# Designing a minibinder against a bacterial alpha/beta hydrolase

A loop phenylalanine stood out as the only aromatic residue at this site, which was otherwise rich in aspartate and glutamate. The target was an alpha/beta hydrolase from the bacterial candidate phyla, and the binder was an 81-residue, three-helix miniprotein.

Target sequence: MKNAIILHGRPDEDEYYSDKFLSASNQHWFPWLAQQLMIRDIFAVTPEVQYCFRPRYDEWVREIERYDINEETLVVGHSCGGGFWVRYLSEHPELKVAKAILVAPWINPDDNPASDTADFFKFTIDKAIAERCLGGMTVIVSDDDEASVLKSVDMIKSAAPEIKLNNFIGKGHFTLESLGTTEFSEILDEIYIS

Starting binder: LEGMTQEELMALLRRVLQRMVDRKFRLWAARLAASGASEEEQRRQEALKREELAAWAQEVVQMYKDADPEVLRIVLKRMMR

Predicted structure:
């Protein structure tokens, strides 16, 4: 692996516009993971997507495509950012990446047409997406996450059964609050395990 | 949550965290009981887990102890969802 793209999820609008919260790309464990990869000679970026509280797929594609995405690239996504990678890899069948790590991915599982995410997740999951990851595709999820996240994970695993599922207990949505720290050392184990 | 003082929001945060601790413990303890561990091993592991969850809840309290009411309202809305 030569580079990595660590993609945030979707904050609510009031959080996005509050100057009392860190921006989406600076939340949780994202800066910590970027540093851990950089000191291991992997060029890691945490792209910030403007207006991410009402995500538009073409805007998210534009931001991640500023960086190399190839067979030496690690892709990491949290929540909606995890769901983004499921769509992106589904819609780019000629693309291969080194590895994908999806942390608590979410894909608008109830297909709510009034959701700000309705168009963002209007896609079909390709059964072959794990095969496009040379080192595999892993979904990390915790048993005590929200029902919609658990449903998203079930839908993803059912559609693409070669995905590895790493199930945690008591980690919630893998946020600063639910982890109690900005560090997530178990993700490094997933990144470096074959 | 509008109209609540910082102190009232912190008190609510502590109550929400306690509910989350209780839920995390119940889910974890059910798996420990199903593992076939002895009653003595279960009591020992349960005591360690209670200390771990209490430390986690205290870390979250510490994160927000001086937070603006706006921040606390946003965080509480997420946690209560």
């Amino acid at each position: 692996m030569k580079n990595a793209i660590i993609l945030h999820g979707r904050p609510d609008e009031d959080e996005y516009y509050s100057d009392k919260f860190l921006s989406a790309s600076n939340q949780h464990w994202f800066p910590w993971l970027a540093q851990q990869l950089m000191i291991r000679d992997i060029f890691a970026v945490t792209p910030e997507v403007q207006y991410c509280f009402r995500p538009r797929y073409d805007e998210w594609v534009r931001e991640i495509e500023r960086y190399d995405i190839n067979e030496e690239t690690l892709v990491v996504g949290h929540s909606c950012g995890g769901g983004f990678w499921v769509r992106y890899l589904s819609e780019h069948p000629e693309l291969k990446v080194a590895k994908a790590i999806l942390v608590a991915p979410w894909i608008n599982p109830d297909d709510n047409p009034a959701s700000d995410t309705a168009d963002f997740f209007k896609f079909t999951i390709d059964k072959a997406i794990a095969e496009r990851c040379l080192g595999g595709m892993t979904v990390i999820v915790s048993d005590d996450d929200e029902a919609s996240v658990l449903k998203s994970v079930d839908m993803i695993k059912s559609a693409a059964p070669e995905i590895k599922l790493n199930n945690f207990i008591g980690k919630g949505h893998f946020t600063l609050e639910s982890l109690g720290t900005t560090e997530f050392s178990e993700i490094l184990d997933e990144i470096y395990i074959s | 949550l509008e109209g609540m003082t910082q102190e009232e929001l912190m008190a609510l945060l502590r109550r929400v965290l306690q509910r989350m601790v209780d839920r995390k413990f119940r889910l974890w303890a059910a798996r420990l009981a199903a593992s076939g561990a002895s009653e003595e091993e279960q009591r020992r592991q349960e005591a360690l887990k209670r200390e771990e969850l209490a430390a986690w809840a205290q870390e979250v309290v510490q994160m927000y102890k001086d937070a603006d009411p706006e921040v606390l309202r946003i965080v509480l809305k997420r946690m209560m969802r």

Every structure and every effect on binding here came from computation, not experiment. Each candidate was made by mutating the parent, meaning the best binder so far, and was compared with it.

## 1. M63I

M63I made the predicted interaction stronger than the parent's and was kept. On helix 2, methionine and isoleucine both packed against target L176 and G180, so the contacts did not explain the gain. The stiffer, branched side chain may have suited that nonpolar spot better.

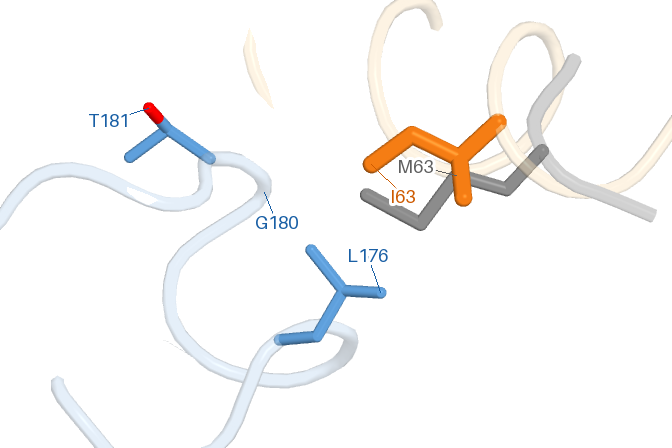
M63I beside target L176, G180 and T181, with the old side chain gray, the new one orange and target residues blue. The close-ups each come from a single predicted structure, whose polar contacts are dashed; the discussion ignores those that don't recur across predictions.

## 2. W28M and W56D

For predicted binding, W28M with W56D was very harmful, and the pair was dropped. On helix 1, M28 only grazed target I169, where the tryptophan had packed. On helix 2, W56 had covered target S178 and hydrogen-bonded to its backbone, whereas D56 only met target G180.

Binder K24 also lost its salt bridge to target D144, and new contacts elsewhere did not compensate. Removing two large rings probably cost buried surface, though neither mutation was tested alone.

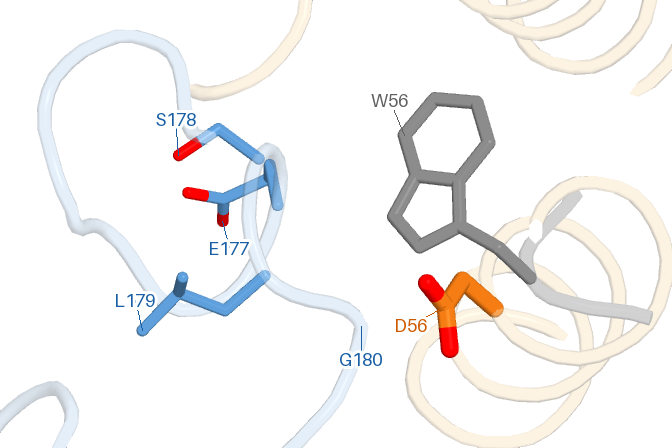
W56D with target E177, S178, L179 and G180.

## 3. E70K

E70K came out far below the parent in predicted binding and was discarded. On helix 3, E70 had hydrogen-bonded to target S18 and rested against target K20. The lysine did neither and just brushed target D14, while binder R81 lost its salt bridge to target D12. Although the site was acidic overall, this corner plausibly favored a carboxylate that could accept a hydrogen bond beside a lysine.

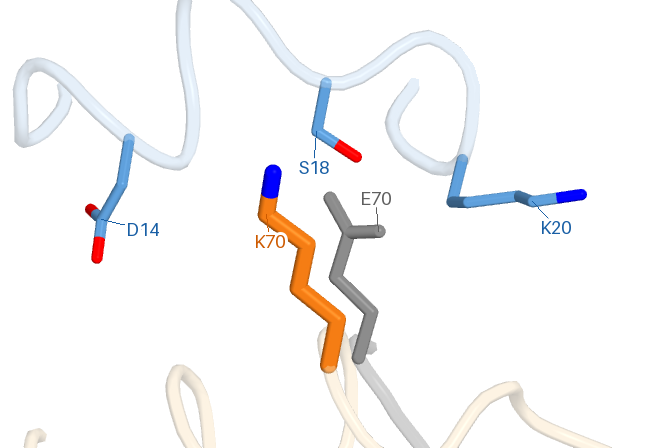
E70K with target D14, S18 and K20.

## 4. V75I and R81E

The binder with V75I and R81E was expected to bind less avidly than the parent, which stayed. On helix 3, V75 had touched target F21 and E177, but I75 retained only F21. At the C-terminus, R81 had paired with target D12, whereas E81 hardly reached target E146. Reversing the charge near acidic residues was a likely cost, but the isoleucine may have contributed.

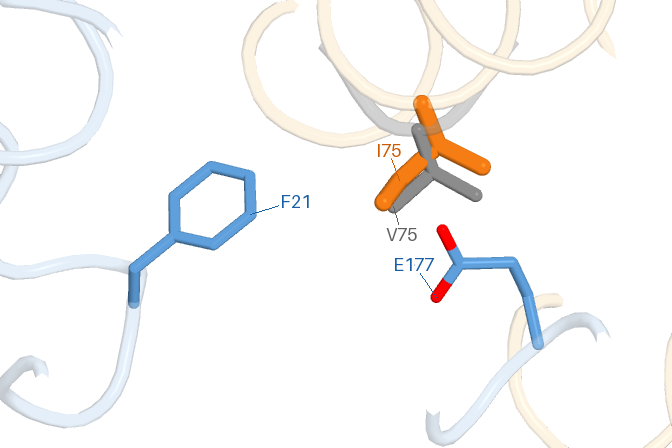
V75I with target F21 and E177.

## 5. K24L and Y64S

When K24L and Y64S were introduced, the modelled complex was much weaker, so neither was retained. On helix 1, K24 had formed a salt bridge with target D144 and a hydrogen bond to the target G170 backbone. On helix 2, Y64 had lain against target E177. Leucine could supply neither polar interaction, and serine offered little packing surface. This candidate could not be placed reliably, leaving its contacts unknown.

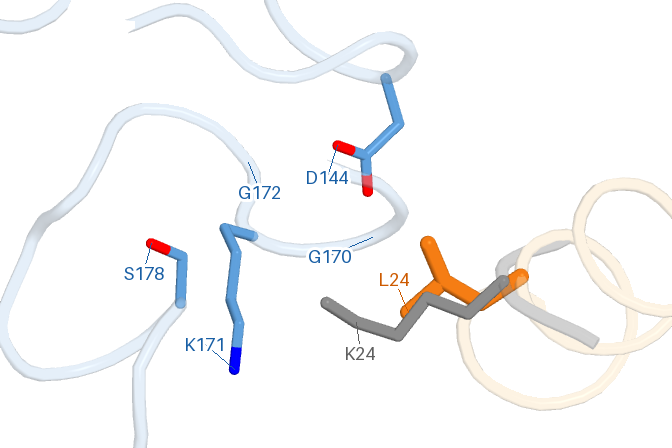
K24L, laid onto the parent's pose, with target D144, G170, K171, G172 and S178.

## 6. K77E and R81V

Relative to the parent, K77E with R81V greatly weakened the predicted interaction and was rejected. K77 on helix 3 and the terminal R81 had formed salt bridges with target D14 and D12, respectively. Neither replacement held a consistent contact. Binder I74 also came away from target E15, and binder V75 from target F21, suggesting that the charge pairs had helped seat the helix.

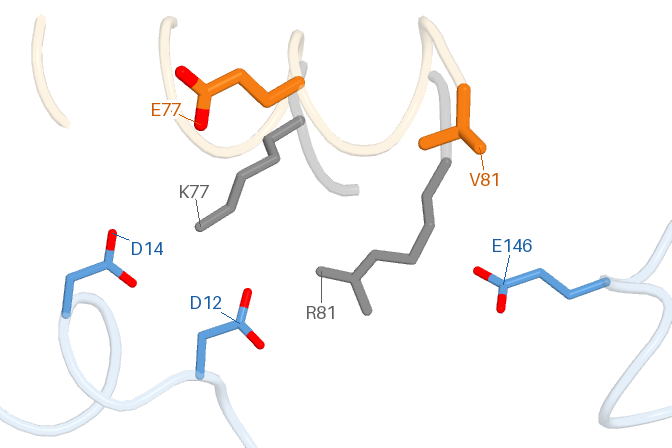
R81V and K77E with target D12, D14 and E146.

## 7. R23Y and K49M

R23Y with K49M was beneficial for predicted binding, and both passed into the new parent. On helix 1, R23 had packed on target D144 and hydrogen-bonded to its backbone, while Y23 kept just the packing. Position 49 on helix 2 had no lasting target contact before or after. The contacts offered no clear reason for the gain, although they showed that this hydrogen bond was dispensable.

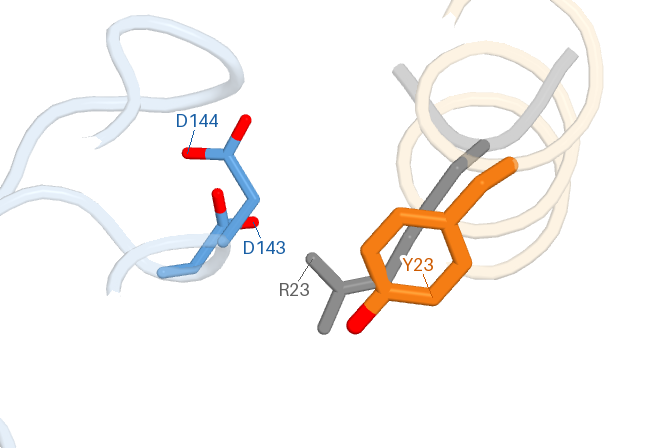
R23Y with target D143 and D144.

## 8. R78L and R81M

The R78L and R81M candidate fell far short of the parent in computed binding and was set aside. On helix 3, R78 had bridged target E15 and E177, and the terminal R81 had paired with target D12. No dependable binding pose emerged with the replacements. Leucine and methionine preserved some bulk but no charge, presumably a poor trade against these carboxylates.

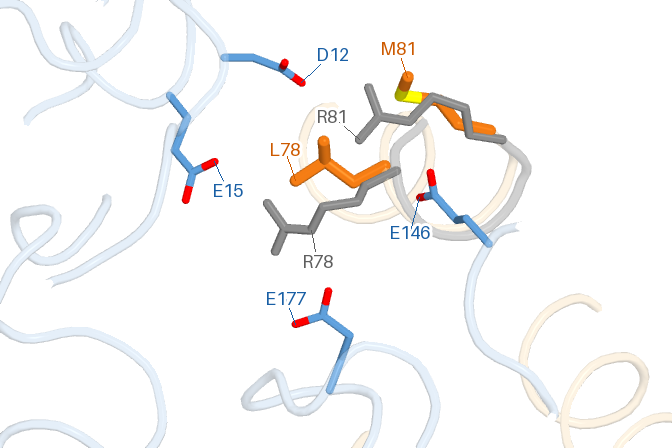
R78L and R81M, laid onto the parent's pose, with target D12, E15, E146 and E177.

## 9. R31Q and R78E

With R31Q and R78E, the binder was predicted to hold the target much less avidly, and the parent remained. On helix 1, R31 had paired with target D143 and packed on target I169. Glutamine removed that charge, while R78E reversed the one serving target E15 and E177. The binding pose became uncertain, possibly because separate anchors were disturbed at once.

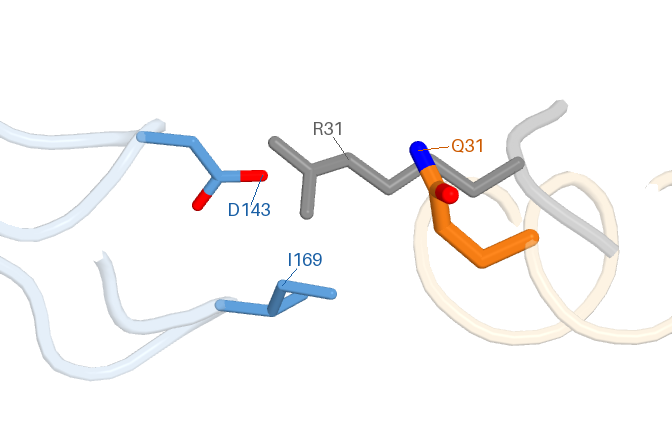
R31Q with target D143 and I169.

## 10. Y64S and E70Q

Introducing Y64S and E70Q gave a far weaker predicted complex, and both were dropped. In this parent, Y64 had packed on and hydrogen-bonded to target E177. E70 had a hydrogen bond to target S18 and a salt bridge to target K20. Serine lacked the ring's reach, and glutamine lacked the charge. Again no trustworthy pose was found, as in the earlier pair containing Y64S, but that mutation was never isolated.

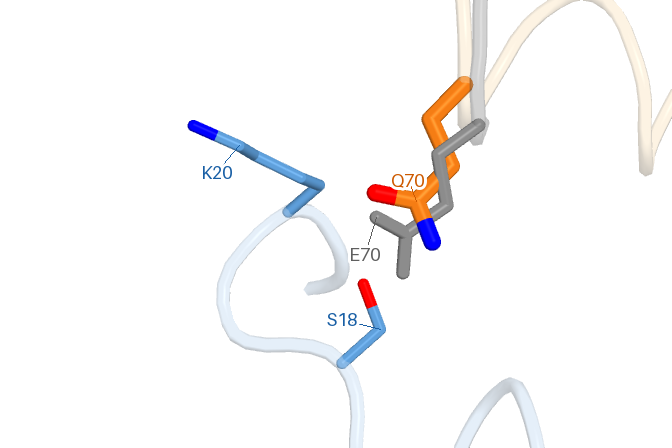
E70Q with target S18 and K20.

## 11. W28F and E59R

W28F with E59R strengthened the predicted interaction over the parent's, and both were carried forward. F28 preserved the tryptophan's packing on target I169. On helix 2, E59 had merely rested on target G180, whereas R59 also hydrogen-bonded to the backbone of target L179 and G180. Arginine can donate to backbone carbonyls, which glutamate normally cannot. That was a plausible source of the gain, though the smaller ring may also have helped.

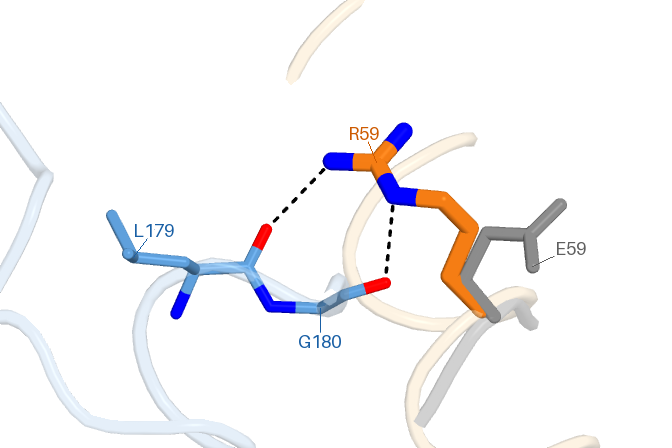
E59R with target L179 and G180.

## 12. K24M

K24M did great harm to predicted binding and was not kept. Methionine still packed against target D144 and G170, but the lysine's salt bridge to the former and backbone hydrogen bond to the latter were gone. Because this single mutation roughly preserved side-chain length, it pointed to the charged amino group as the important feature, consistent with the K24L pair.

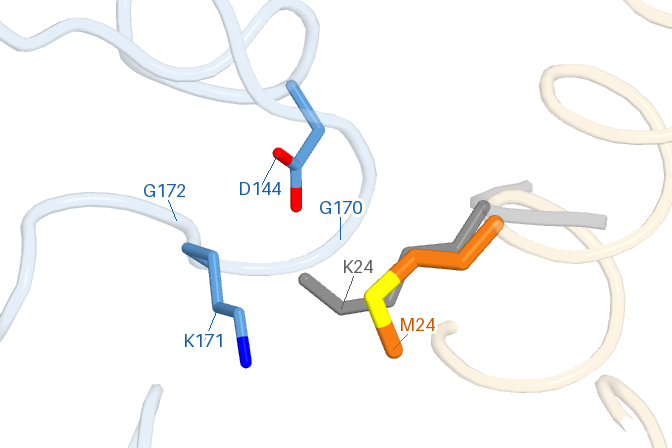
K24M with target D144, G170, K171 and G172.

## 13. M20K and M49F

M20K with M49F beat the parent in predicted binding and replaced it. Binder position 20 on helix 1 made no stable target contact as either residue. F49, however, reached target I169, which M49 had not, and binder V75 picked up contact with target E177. The ring may have extended the nonpolar packing around I169. The added lysine could also have complemented the acidic site from a distance.

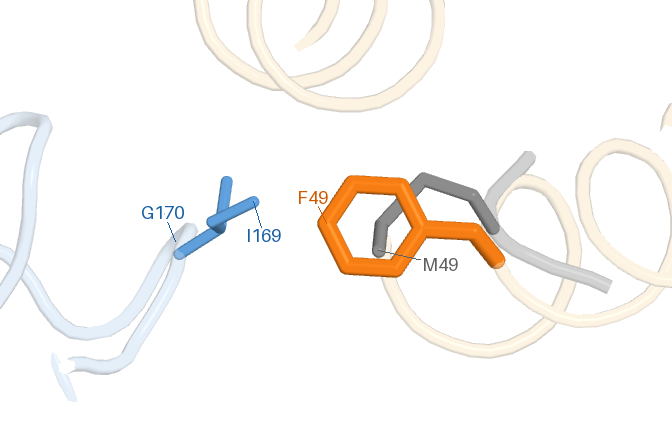
M49F with target I169 and G170.

## 14. E70Y and R78E

The binder with E70Y and R78E was modelled as less avid than the parent and was discarded. Y70 gave up the glutamate's hydrogen bond to target S18 and salt bridge to target K20. Instead it packed on target S18, K20 and F21 and hydrogen-bonded to the target D14 backbone. E78 lost the arginine's salt bridges and sat near target D12, E15 and E177, where repulsion was likely. Binder I74 and V75 also shed contacts.

The setback was milder than with R31Q and R78E, but both the accompanying mutation and the parent differed.

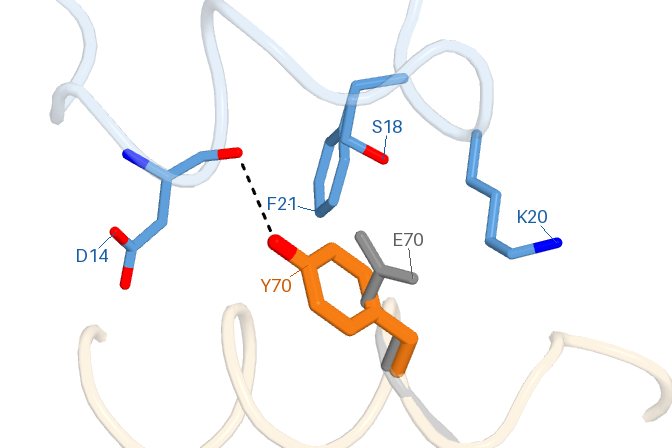
E70Y with target D14, S18, K20 and F21.

## 15. L27Y and V71I

When L27Y and V71I went in, the predicted complex was weaker, and the parent was retained. On helix 1, L27 had nestled against target D143, D144 and I169, but Y27 touched only D143. On helix 3, I71 kept the valine's contacts with target K20 and F21.

Binder Y23, K24 and R31 all lost packing, despite new salt bridges elsewhere. The bulky tyrosine may have displaced helix 1, although V71I could not be ruled out.

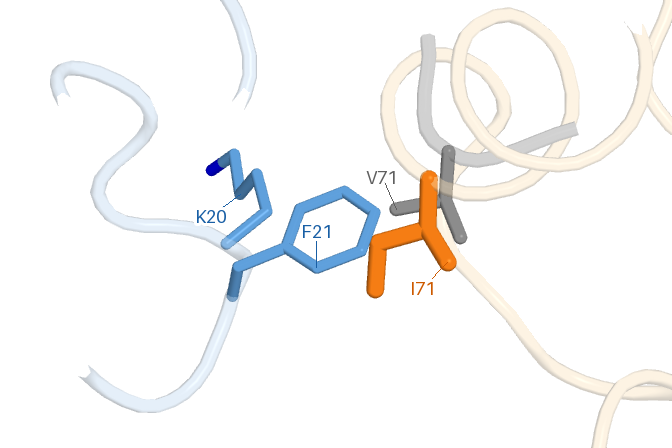
V71I with target K20 and F21.

## What the predictions favored

The best design was candidate 13, which differed from the start by M20K, R23Y, W28F, K49F, E59R and M63I. Its predicted binding was far better than the starting binder's, and its interface was modelled with confidence.

Final binder: LEGMTQEELMALLRRVLQRKVDYKFRLFAARLAASGASEEEQRRQEALFREELAAWAQRVVQIYKDADPEVLRIVLKRMMR

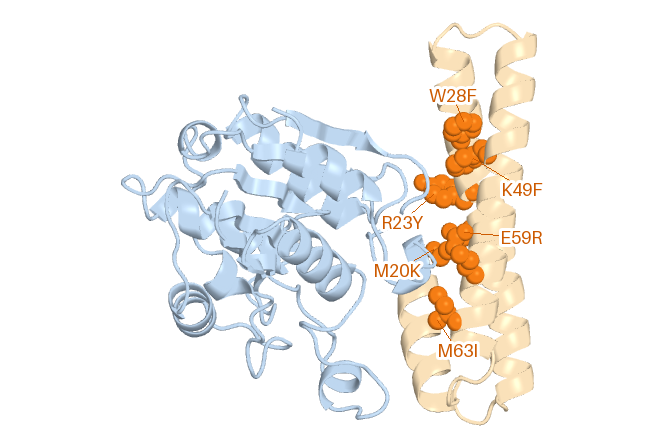
The whole final complex, with the target pale blue, the binder pale orange and side chains that differ from the start as orange spheres.

The predictions favored positive side chains facing the target's acids: binder K24 at D144, R31 at D143, K77 at D14, R78 at E15 and E177, and R81 at D12. Only K24 was tested alone among these. Near target S18 and K20, the preference switched to an acid, binder E70.

The favored packing placed binder L27, F28 and F49 around target I169, and binder V71, I74 and V75 around target F21. Along target L176 to G180, the best design used binder I63 for nonpolar contact, the rings of W56 and Y64 for coverage, and R59 for backbone hydrogen bonds.

The changes to avoid, judging by the predictions, were neutralizing or reversing those charges and, less certainly because they came in pairs, shrinking W56 or Y64 or enlarging L27.